Learning what a binder needs on transmembrane protein 222

The target is transmembrane protein 222, from Bilateria; the sequence shown may be only one domain of it.

Target sequence: MMDDPSLIDSRTDKIDPRRLRYPHSLVWTPIPLLSWLFPFIGHMGIGRTDGVIRDFAGPYYVSEDNMAFGRPTRYLQLDLSRVPGPNPRGNYDRAVEQASDEYKNRMHNLFCDNCHNHVAMALNTMNYNRKQSYNMINLTFWMFFRGKYVR

The site is mostly greasy and aromatic. It gathers the target's Ile31 to Leu34, Trp36, Leu37, His43, Phe56 to Tyr61, Asn66 to Phe69, and Met107 to Phe111. Exposed backbone and the side chain of His108 add places for hydrogen bonds.

The binder is a minibinder of 71 residues, and its second and third helices face the target.

Starting binder sequence: NKLLEEIKKLEKLAKERVKNKKLKKFFSFILKLMEKVLKEFDYSHNHKKKEFYKDIFKQILEFMYKIIKAQ

Co-folded model of the target and the binder:
């Protein structure tokens, strides 16, 4: 009964790892080899307000509900009150979609234009916390030092 | 597997070109780990995930090649 999507409560902000639903959250999972050598390096995605994850998962490919390298092991649920404007949920989801549409047209570059840059573009587009300064480096360390563990 | 062949070629090149012993050992360690991960990856992942991981490895190899060539 709780698993029927048509019966889901209008409040969709609850993290549900079993259903892979991470509402308005940054998510992270290790990449074999890279995370073993450098624990702060991994794969990052962003959840819509309905909890469905989007991630830049290769050249010209932004996935939906199919996160690369496996299930999230860490997450940061964002505070929608920090999304400026009269419709924070709508603005959040529009920014995620705009970033996703852009990254569908981008080649993947491990060093300068990867999954972190897709997430950064979404946060910068929505002006999260009234900032436009998100980037690969600060997102990596934000998740490393502040990310909650899934479990 | 063409990527495995590239890894082995780079191992040989690193032994020939890299004079610093610590750096040579580091490259050898990384390349052998990539080889191991790639073999296990081929057994267990779908096509899209395999292609993304191969793209990441190719980018790492290109970067390592530039460093080794500059030696």
């Amino acid at each position: 009964m709780m698993d029927d999507p048509s019966l889901i409560d209008s409040r969709t902000d609850k993290i549900d790892p079993r259903r892979l639903r991470y509402p308005h959250s940054l998510v992270w999972t290790p990449i074999p080899l890279l995370s073993w050598l450098f624990p702060f390096i991994g794969h990052m995605g962003i959840g819509r307000t309905d909890g469905v994850i989007r991630d830049f998962a290769g050249p010209y490919y932004v996935s939906e509900d199919n996160m690369a390298f496996g299930r999230p092991t860490r997450y940061l649920q964002l505070d929608l009150s920090r999304v400026p404007g009269p419709n924070p949920r709508g603005n959040y989801d529009r920014a995620v979609e705009q970033a996703s549409d852009e990254y569908k047209n981008r080649m993947h570059n491990l060093f300068c234009d990867n999954c972190h840059n897709h997430v950064a573009m979404a946060l910068n587009t929505m002006n999260y916390n009234r900032k436009q300064s998100y980037n690969m480096i600060n997102l990596t360390f934000w998740m490393f030092f502040r990310g909650k563990y899934v479990r | 597997n063409k990527l495995l062949e590239e890894i082995k070629k780079l191992e040989k090149l690193a032994k020939e070109r890299v004079k610093n012993k610590k750096l040579k050992k580091f490259f050898s360690f990384i390349l052998k780990l990539m080889e191991k991960v790639l073999k296990e990856f081929d057994y267990s992942h779908n096509h899209k995930k395999k292609e993304f991981y191969k793209d990441i490895f190719k980018q790492i190899l290109e970067f390592m090649y530039k460093i080794i060539k500059a030696q």

All structures and effects here are computed by a prediction model, not measured, and real binding may differ. Each step tests mutations on the current lead, the best design so far.

Step 1. On helix 3, what does Ile60Val + Phe63Leu do?

Prediction: it binds about as well as the current lead, which stays. Val60 only lightly meets the target's Leu34 and Leu110, where Ile60 packed firmly, while Leu63 still covers the target's Phe111. Both replacements remain greasy, which may be why little changes.

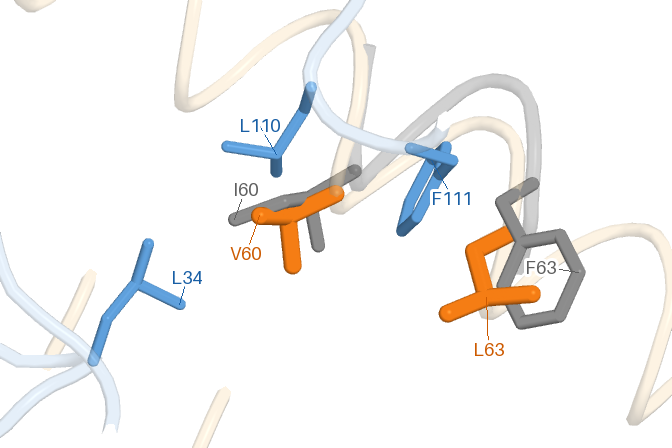
Ile60Val + Phe63Leu near the target's Leu34, Leu110 and Phe111, with the old side chains gray, the new ones orange and the target's residues blue. Only one of the repeated predictions is pictured each time, with dashes for its possible hydrogen bonds; a bond that most other predictions lack is treated as absent in the text.

Step 2. What follows from Ile30Val on helix 2 + His47Glu on helix 3?

Prediction: the pair is predicted to bind better, and becomes the current lead. The contacts don't readily explain it. Val30 has a thinner contact with the target's Leu37 than Ile30 had, and residue 47 has no steady contact before or after. Elsewhere, the binder's Lys49 now packs against the target's Ala68.

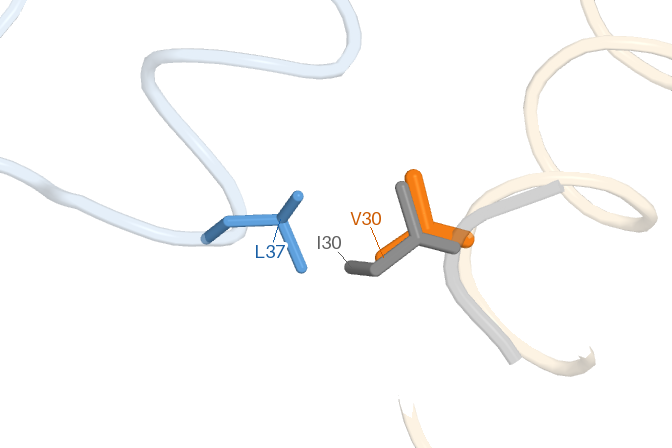
Ile30Val beside the target's Leu37.

Step 3. How does the lead respond to Met34Ile on helix 2 + Lys49Ile on helix 3?

Prediction: this is far inferior by the score, so the lead is kept. Before, Met34 packed on the target's Leu33 and Lys49 on its Ala68. The model finds no dependable placement for the new version, so its contacts cannot be compared, nor the blame divided.

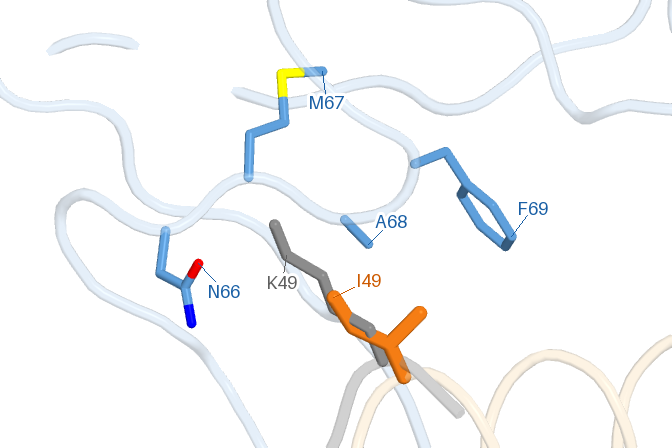
Lys49Ile near the target's Asn66, Met67, Ala68 and Phe69.

Step 4. Can Phe29Val on helix 2 + Asp55Glu on helix 3 shift the balance?

Prediction: hardly at all; binding is expected to be about level, and the lead stands. Phe29 made only a faint contact with the target's Leu37, and Val29 makes none. Glu55 keeps Asp55's contact with the target's Pro59. Asp and Glu carry the same charge, which fits the small effect.

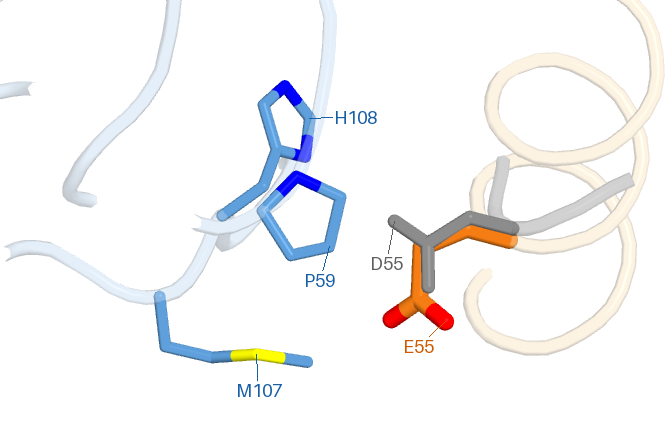
Asp55Glu near the target's Pro59, Met107 and His108.

Step 5. Still on helix 3, what comes of Asp55His + Phe57Tyr?

Prediction: the pair is predicted to strengthen binding by a wide margin, and is carried forward. His55 keeps the contact with the target's Pro59, adds packing on His108, and hydrogen-bonds to both the side chain and the backbone of His108. Tyr57 stays on the target's Leu33 and gains a hydrogen bond to the backbone of Pro32. Some contacts from Lys49 and Tyr53 are lost. A likely reason is that both new side chains combine a ring with hydrogen-bonding ability, though the two are not tested apart.

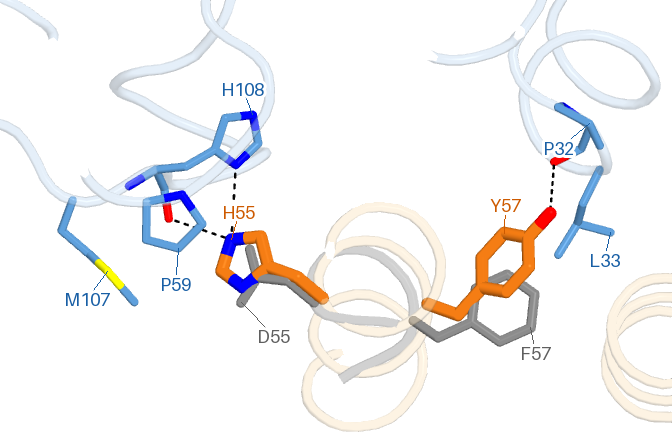
Asp55His + Phe57Tyr near the target's Pro32, Leu33, Pro59, Met107 and His108.

Step 6. What if helix 3 takes Lys48Arg + Phe52His?

Prediction: binding is predicted to be far worse, and the lead is unchanged. Phe52 packed on the target's His43, Ala57, Gly58, Ala68, Phe69 and His108. His52 loses His43 and Ala68, though it gains a hydrogen bond to the backbone of Ala57. Arg48 stays on the target's Tyr61, as Lys48 did. Perhaps one polar bond doesn't repay the lost greasy contact.

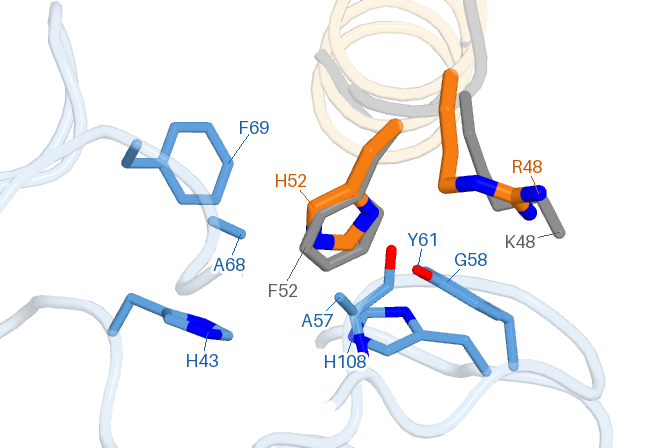
Phe52His + Lys48Arg near the target's His43, Ala57, Gly58, Tyr61, Ala68, Phe69 and His108.

Step 7. And Val37Tyr on helix 2 + Gln59Lys on helix 3?

Prediction: the result is far inferior by the score, and is set aside. Tyr37 keeps the target's Trp36 and even adds Pro32. Lys59, however, gives up Gln59's packing on the target's Asn109 and its hydrogen bond to the backbone of Leu110, keeping only packing on Leu110. The binder's Ile56 and Ile60 also let go of Leu110. The larger Tyr37 or the charged Lys59 could be responsible; the step can't say which.

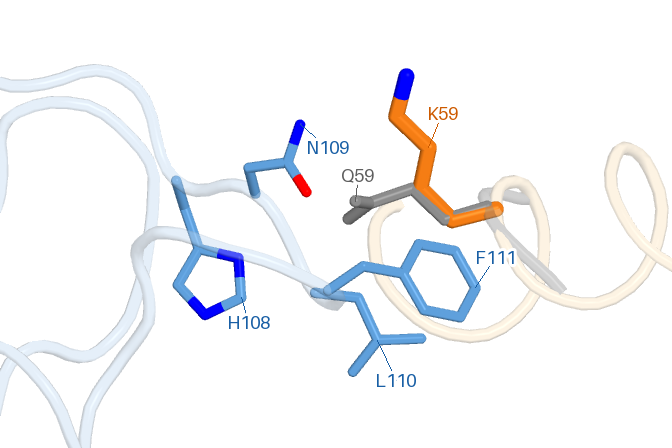
Gln59Lys near the target's His108, Asn109, Leu110 and Phe111.

Step 8. Where does Phe41Tyr on helix 2 + Tyr53Leu on helix 3 lead?

Prediction: it is predicted to bind better, and becomes the current lead. Leu53 keeps Tyr53's packing on the target's Phe69 and adds Pro32. Tyr41, which replaces a residue without steady contact, lightly meets Phe69, and the binder's Ile56 now packs there too. A compact greasy side chain plausibly suits position 53.

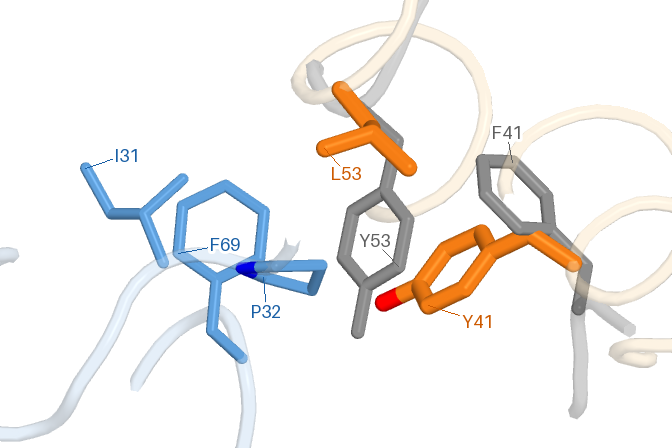
Tyr53Leu + Phe41Tyr near the target's Ile31, Pro32 and Phe69.

Step 9. Would Leu33Gly on helix 2 + Tyr57Trp on helix 3 matter?

Prediction: little net change is expected, so the lead remains. Gly33 loses the target's Trp36 and only grazes its Leu33. Trp57 gives up the hydrogen bond to the backbone of Pro32, but keeps Leu33 and adds Leu34. The binder's Phe29 gains Leu37, while its Leu53 loses Pro32. These gains and losses may roughly cancel.

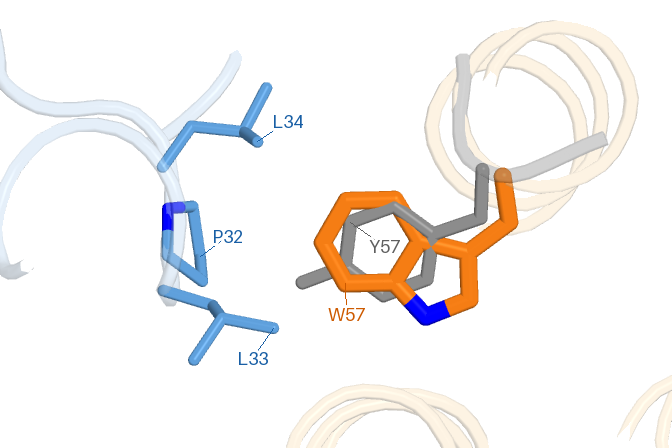
Tyr57Trp near the target's Pro32, Leu33 and Leu34.

Step 10. What does a foursome do: Lys2Ile on helix 1, with Lys48His + Ile60Val + Phe63Val on helix 3?

Prediction: together they are predicted to strengthen binding, and all four are carried forward. His48 stays on the target's Tyr61 and adds a hydrogen bond to the backbone of Ala57. Val60 keeps Leu34 but loses Leu110, Val63 still packs on Phe111, and residue 2 touches nothing steadily. The binder's Ile56 gains Ile31, and its Tyr57 gains Leu34. The new polar bond may help, but no single mutation can take the credit.

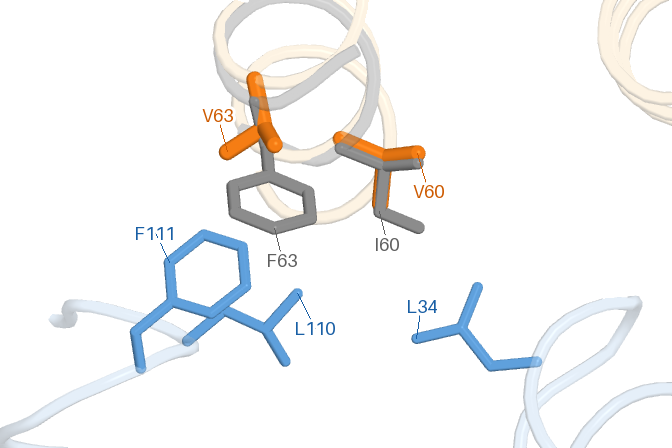
Ile60Val + Phe63Val near the target's Leu34, Leu110 and Phe111.

Step 11. How about Phe52Gln + Leu53Glu, side by side on helix 3?

Prediction: it is inferior by the score, and the lead holds. Gln52 touches only the target's Gly58 and Tyr61, losing most of Phe52's broad contact. Glu53 loses Pro32, keeps Phe69, and gains Ala68 and a hydrogen bond to the backbone of Phe69. Hydrogen bonds from His48 and His55 also disappear. Polar side chains probably fill this greasy area poorly.

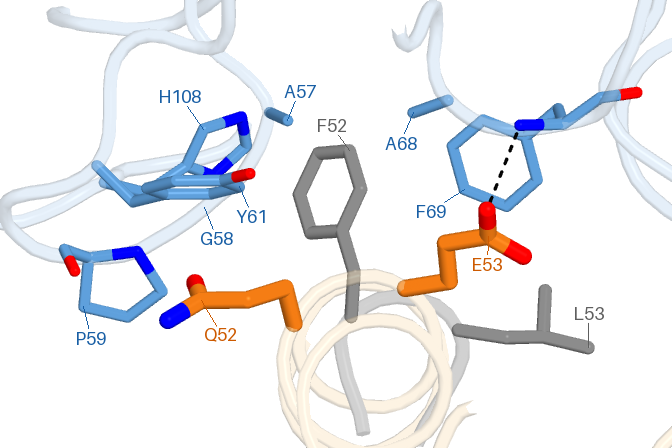
Phe52Gln + Leu53Glu near the target's Ala57, Gly58, Pro59, Tyr61, Ala68, Phe69 and His108.

Step 12. Does helix 3 accept Leu53Ile + Tyr57Met?

Prediction: binding is predicted to be much worse, so the lead stays. Ile53 keeps the target's Phe69 but loses Pro32. Met57 has no steady contact, so Tyr57's hydrogen bond to the backbone of Pro32 and its packing on Leu33 and Leu34 all vanish. Met has no ring or hydroxyl to replace them, a plausible cause.

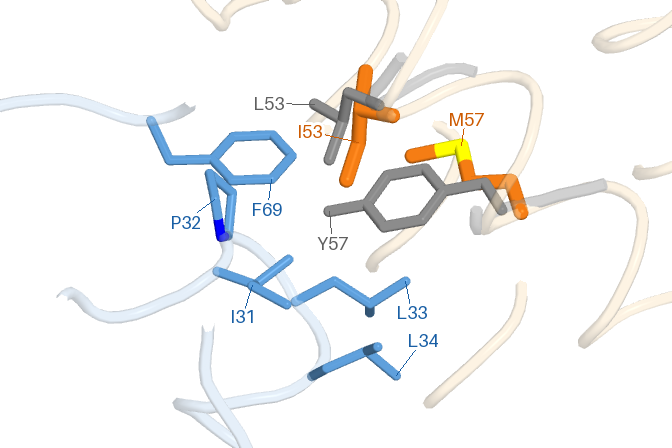
Leu53Ile + Tyr57Met near the target's Ile31, Pro32, Leu33, Leu34 and Phe69.

Step 13. What if two larger rings go in, Val30Trp on helix 2 + Phe52Trp on helix 3?

Prediction: the design is far inferior by the score, and is dropped. Trp30 actually gains contact, reaching the target's Leu33 and Leu34 as well as Leu37. Trp52 loses His43 and Ala68 while adding Pro59. The binder's Leu33 also leaves Trp36, and its Lys49 loses a hydrogen bond to the backbone of Met67. Size may be the trouble, at either position or both.

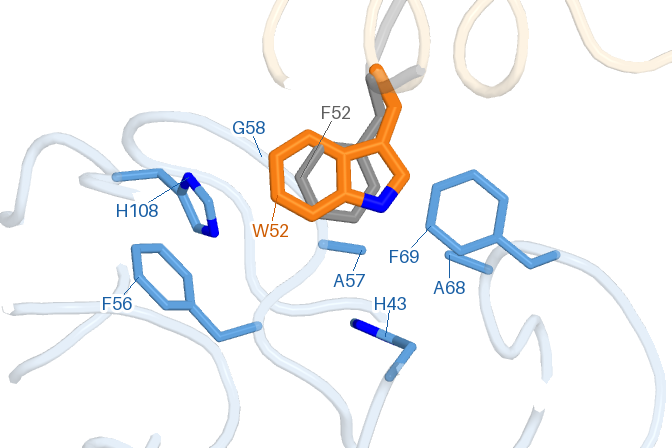
Phe52Trp near the target's His43, Phe56, Ala57, Gly58, Ala68, Phe69 and His108.

Step 14. What is the effect of Lys49Glu + Gln59Ser on helix 3?

Prediction: the score is about even, and the lead remains. Glu49 trades Lys49's hydrogen bond to the backbone of Met67 for one to the backbone of Phe69, and still packs on Ala68. Ser59 keeps only packing on the target's Leu110. The exchange at 49 may offset the smaller contact at 59.

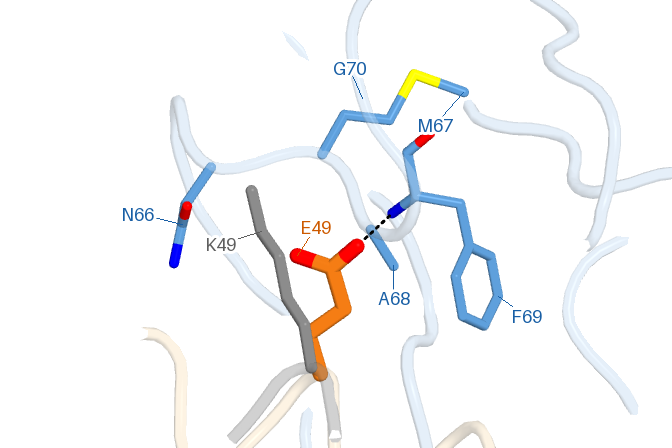
Lys49Glu near the target's Asn66, Met67, Ala68, Phe69 and Gly70.

Step 15. And with Lys49Ala + Gln59Glu instead?

Prediction: again, no real difference is expected, and the lead is retained. Ala49 loses the hydrogen bond to Met67's backbone but packs on the target's Ala68 and Phe69. Glu59 keeps Gln59's contacts and adds a hydrogen bond to His108, while the binder's His55 loses its own bond to that side chain. One bond seems to replace the other.

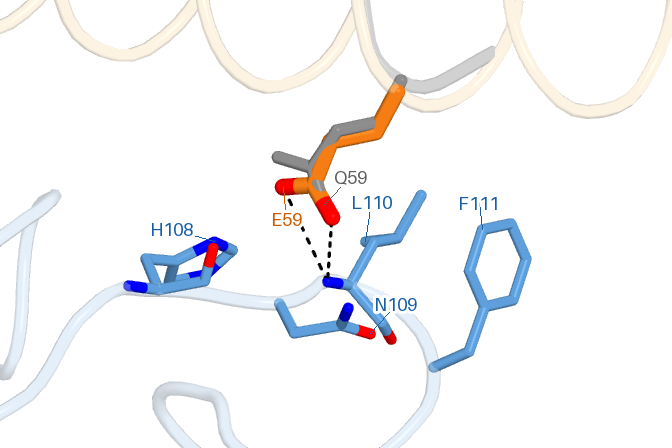
Gln59Glu near the target's His108, Asn109, Leu110 and Phe111.

Step 16. Is anything altered by Leu33Gln on helix 2 + His48Arg on helix 3?

Prediction: binding is expected to stay about the same, as does the lead. Gln33 keeps the target's Leu33 but loses Trp36. Arg48 keeps Tyr61 but loses the hydrogen bond to the backbone of Ala57. The contacts alone would suggest a loss, so they don't explain this result.

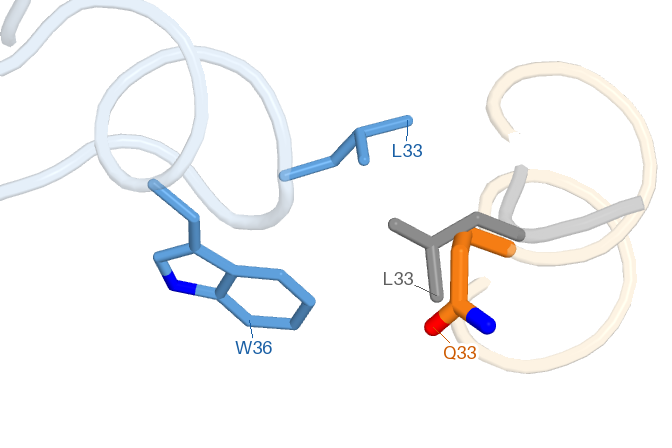
Leu33Gln near the target's Leu33 and Trp36.

Step 17. What happens with Tyr57Trp + Val63Lys on helix 3?

Prediction: it is predicted to weaken binding greatly, and the lead is kept. Trp57 holds the hydrogen bond to the backbone of Pro32 and packing on Leu33, gaining Pro32 and losing Leu34. Lys63 still touches the target's Phe111. Since Trp57 was roughly neutral in step 9, beside a different partner, the charge of Lys63 against a greasy ring is a reasonable suspect, but not a proven one.

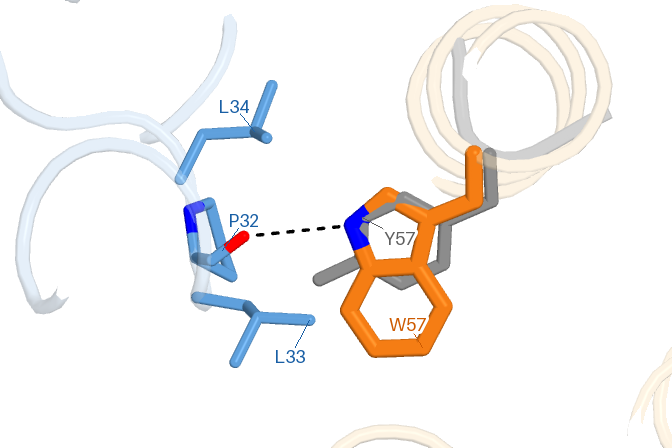
Tyr57Trp near the target's Pro32, Leu33 and Leu34.

Step 18. Do Ala14Val on helix 1 + Leu38Ile on helix 2 count for anything?

Prediction: they leave the score about where it was, and the lead stands. Neither position has a steady target contact before or after, and both swaps exchange one greasy side chain for another.

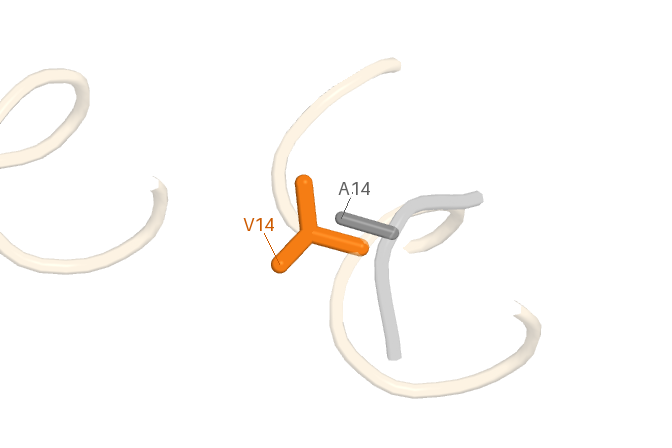
Ala14Val, with no target residue close enough to be drawn.

Step 19. Finally for helix 3, what of Phe52Met + Gln59Glu?

Prediction: the pair is predicted to bind worse, and the lead is unchanged. Met52 keeps the target's Ala57, Gly58, Phe69 and His108, but loses His43 and Ala68. Glu59 gains contacts with His108, while hydrogen bonds from the binder's His48 and His55 are lost. As Glu59 was about neutral in step 15, losing the ring at 52 is the likelier cause.

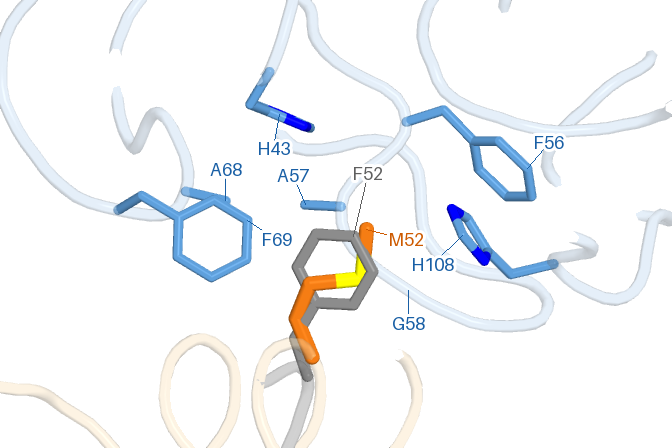
Phe52Met near the target's His43, Phe56, Ala57, Gly58, Ala68, Phe69 and His108.

The overall best is therefore the lead from step 10, predicted to bind far better than the starting design.

Final binder sequence: NILLEEIKKLEKLAKERVKNKKLKKFFSFVLKLMEKVLKEYDYSHNEHKKEFLKHIYKQVLEVMYKIIKAQ

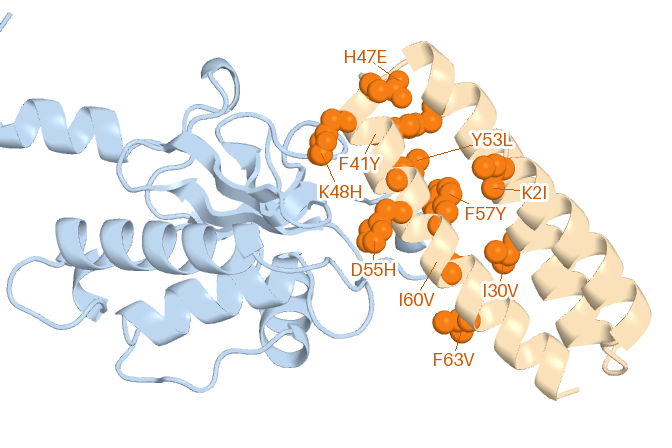
The whole final complex, with the target pale blue, the binder pale orange, and side chains that differ from the start shown as orange spheres.

What does this target want from a binder? The predictions favor a greasy helix 3 face with a few well-placed polar groups. Phe52 looks central: His, Gln, Trp and Met all score worse there, though always alongside another mutation. Leu53 suits the surface by the target's Pro32 and Phe69, while Ile and Glu appear only in weaker pairs. At 57, Tyr offers both packing and a hydrogen bond; Trp gives mixed results, and Met is best avoided. His55 matches the target's Pro59 and His108, and arrived with Tyr57 in the largest gain.

Around the edges, positions 60 and 63 accept smaller greasy side chains, but Lys at 63 is a risk. Position 59 tolerates Gln, Ser or Glu, while Lys appears only in a much weaker pair. Position 49 tolerates Lys, Glu or Ala, with Ile doubtful. His48 can add a hydrogen bond, yet Arg does about as well in one pair. On helix 2, position 33 is forgiving and Val30 is enough, whereas Trp30 and Tyr37 come only with large losses. Because mutations were nearly always tested together, these remain leanings, not rules.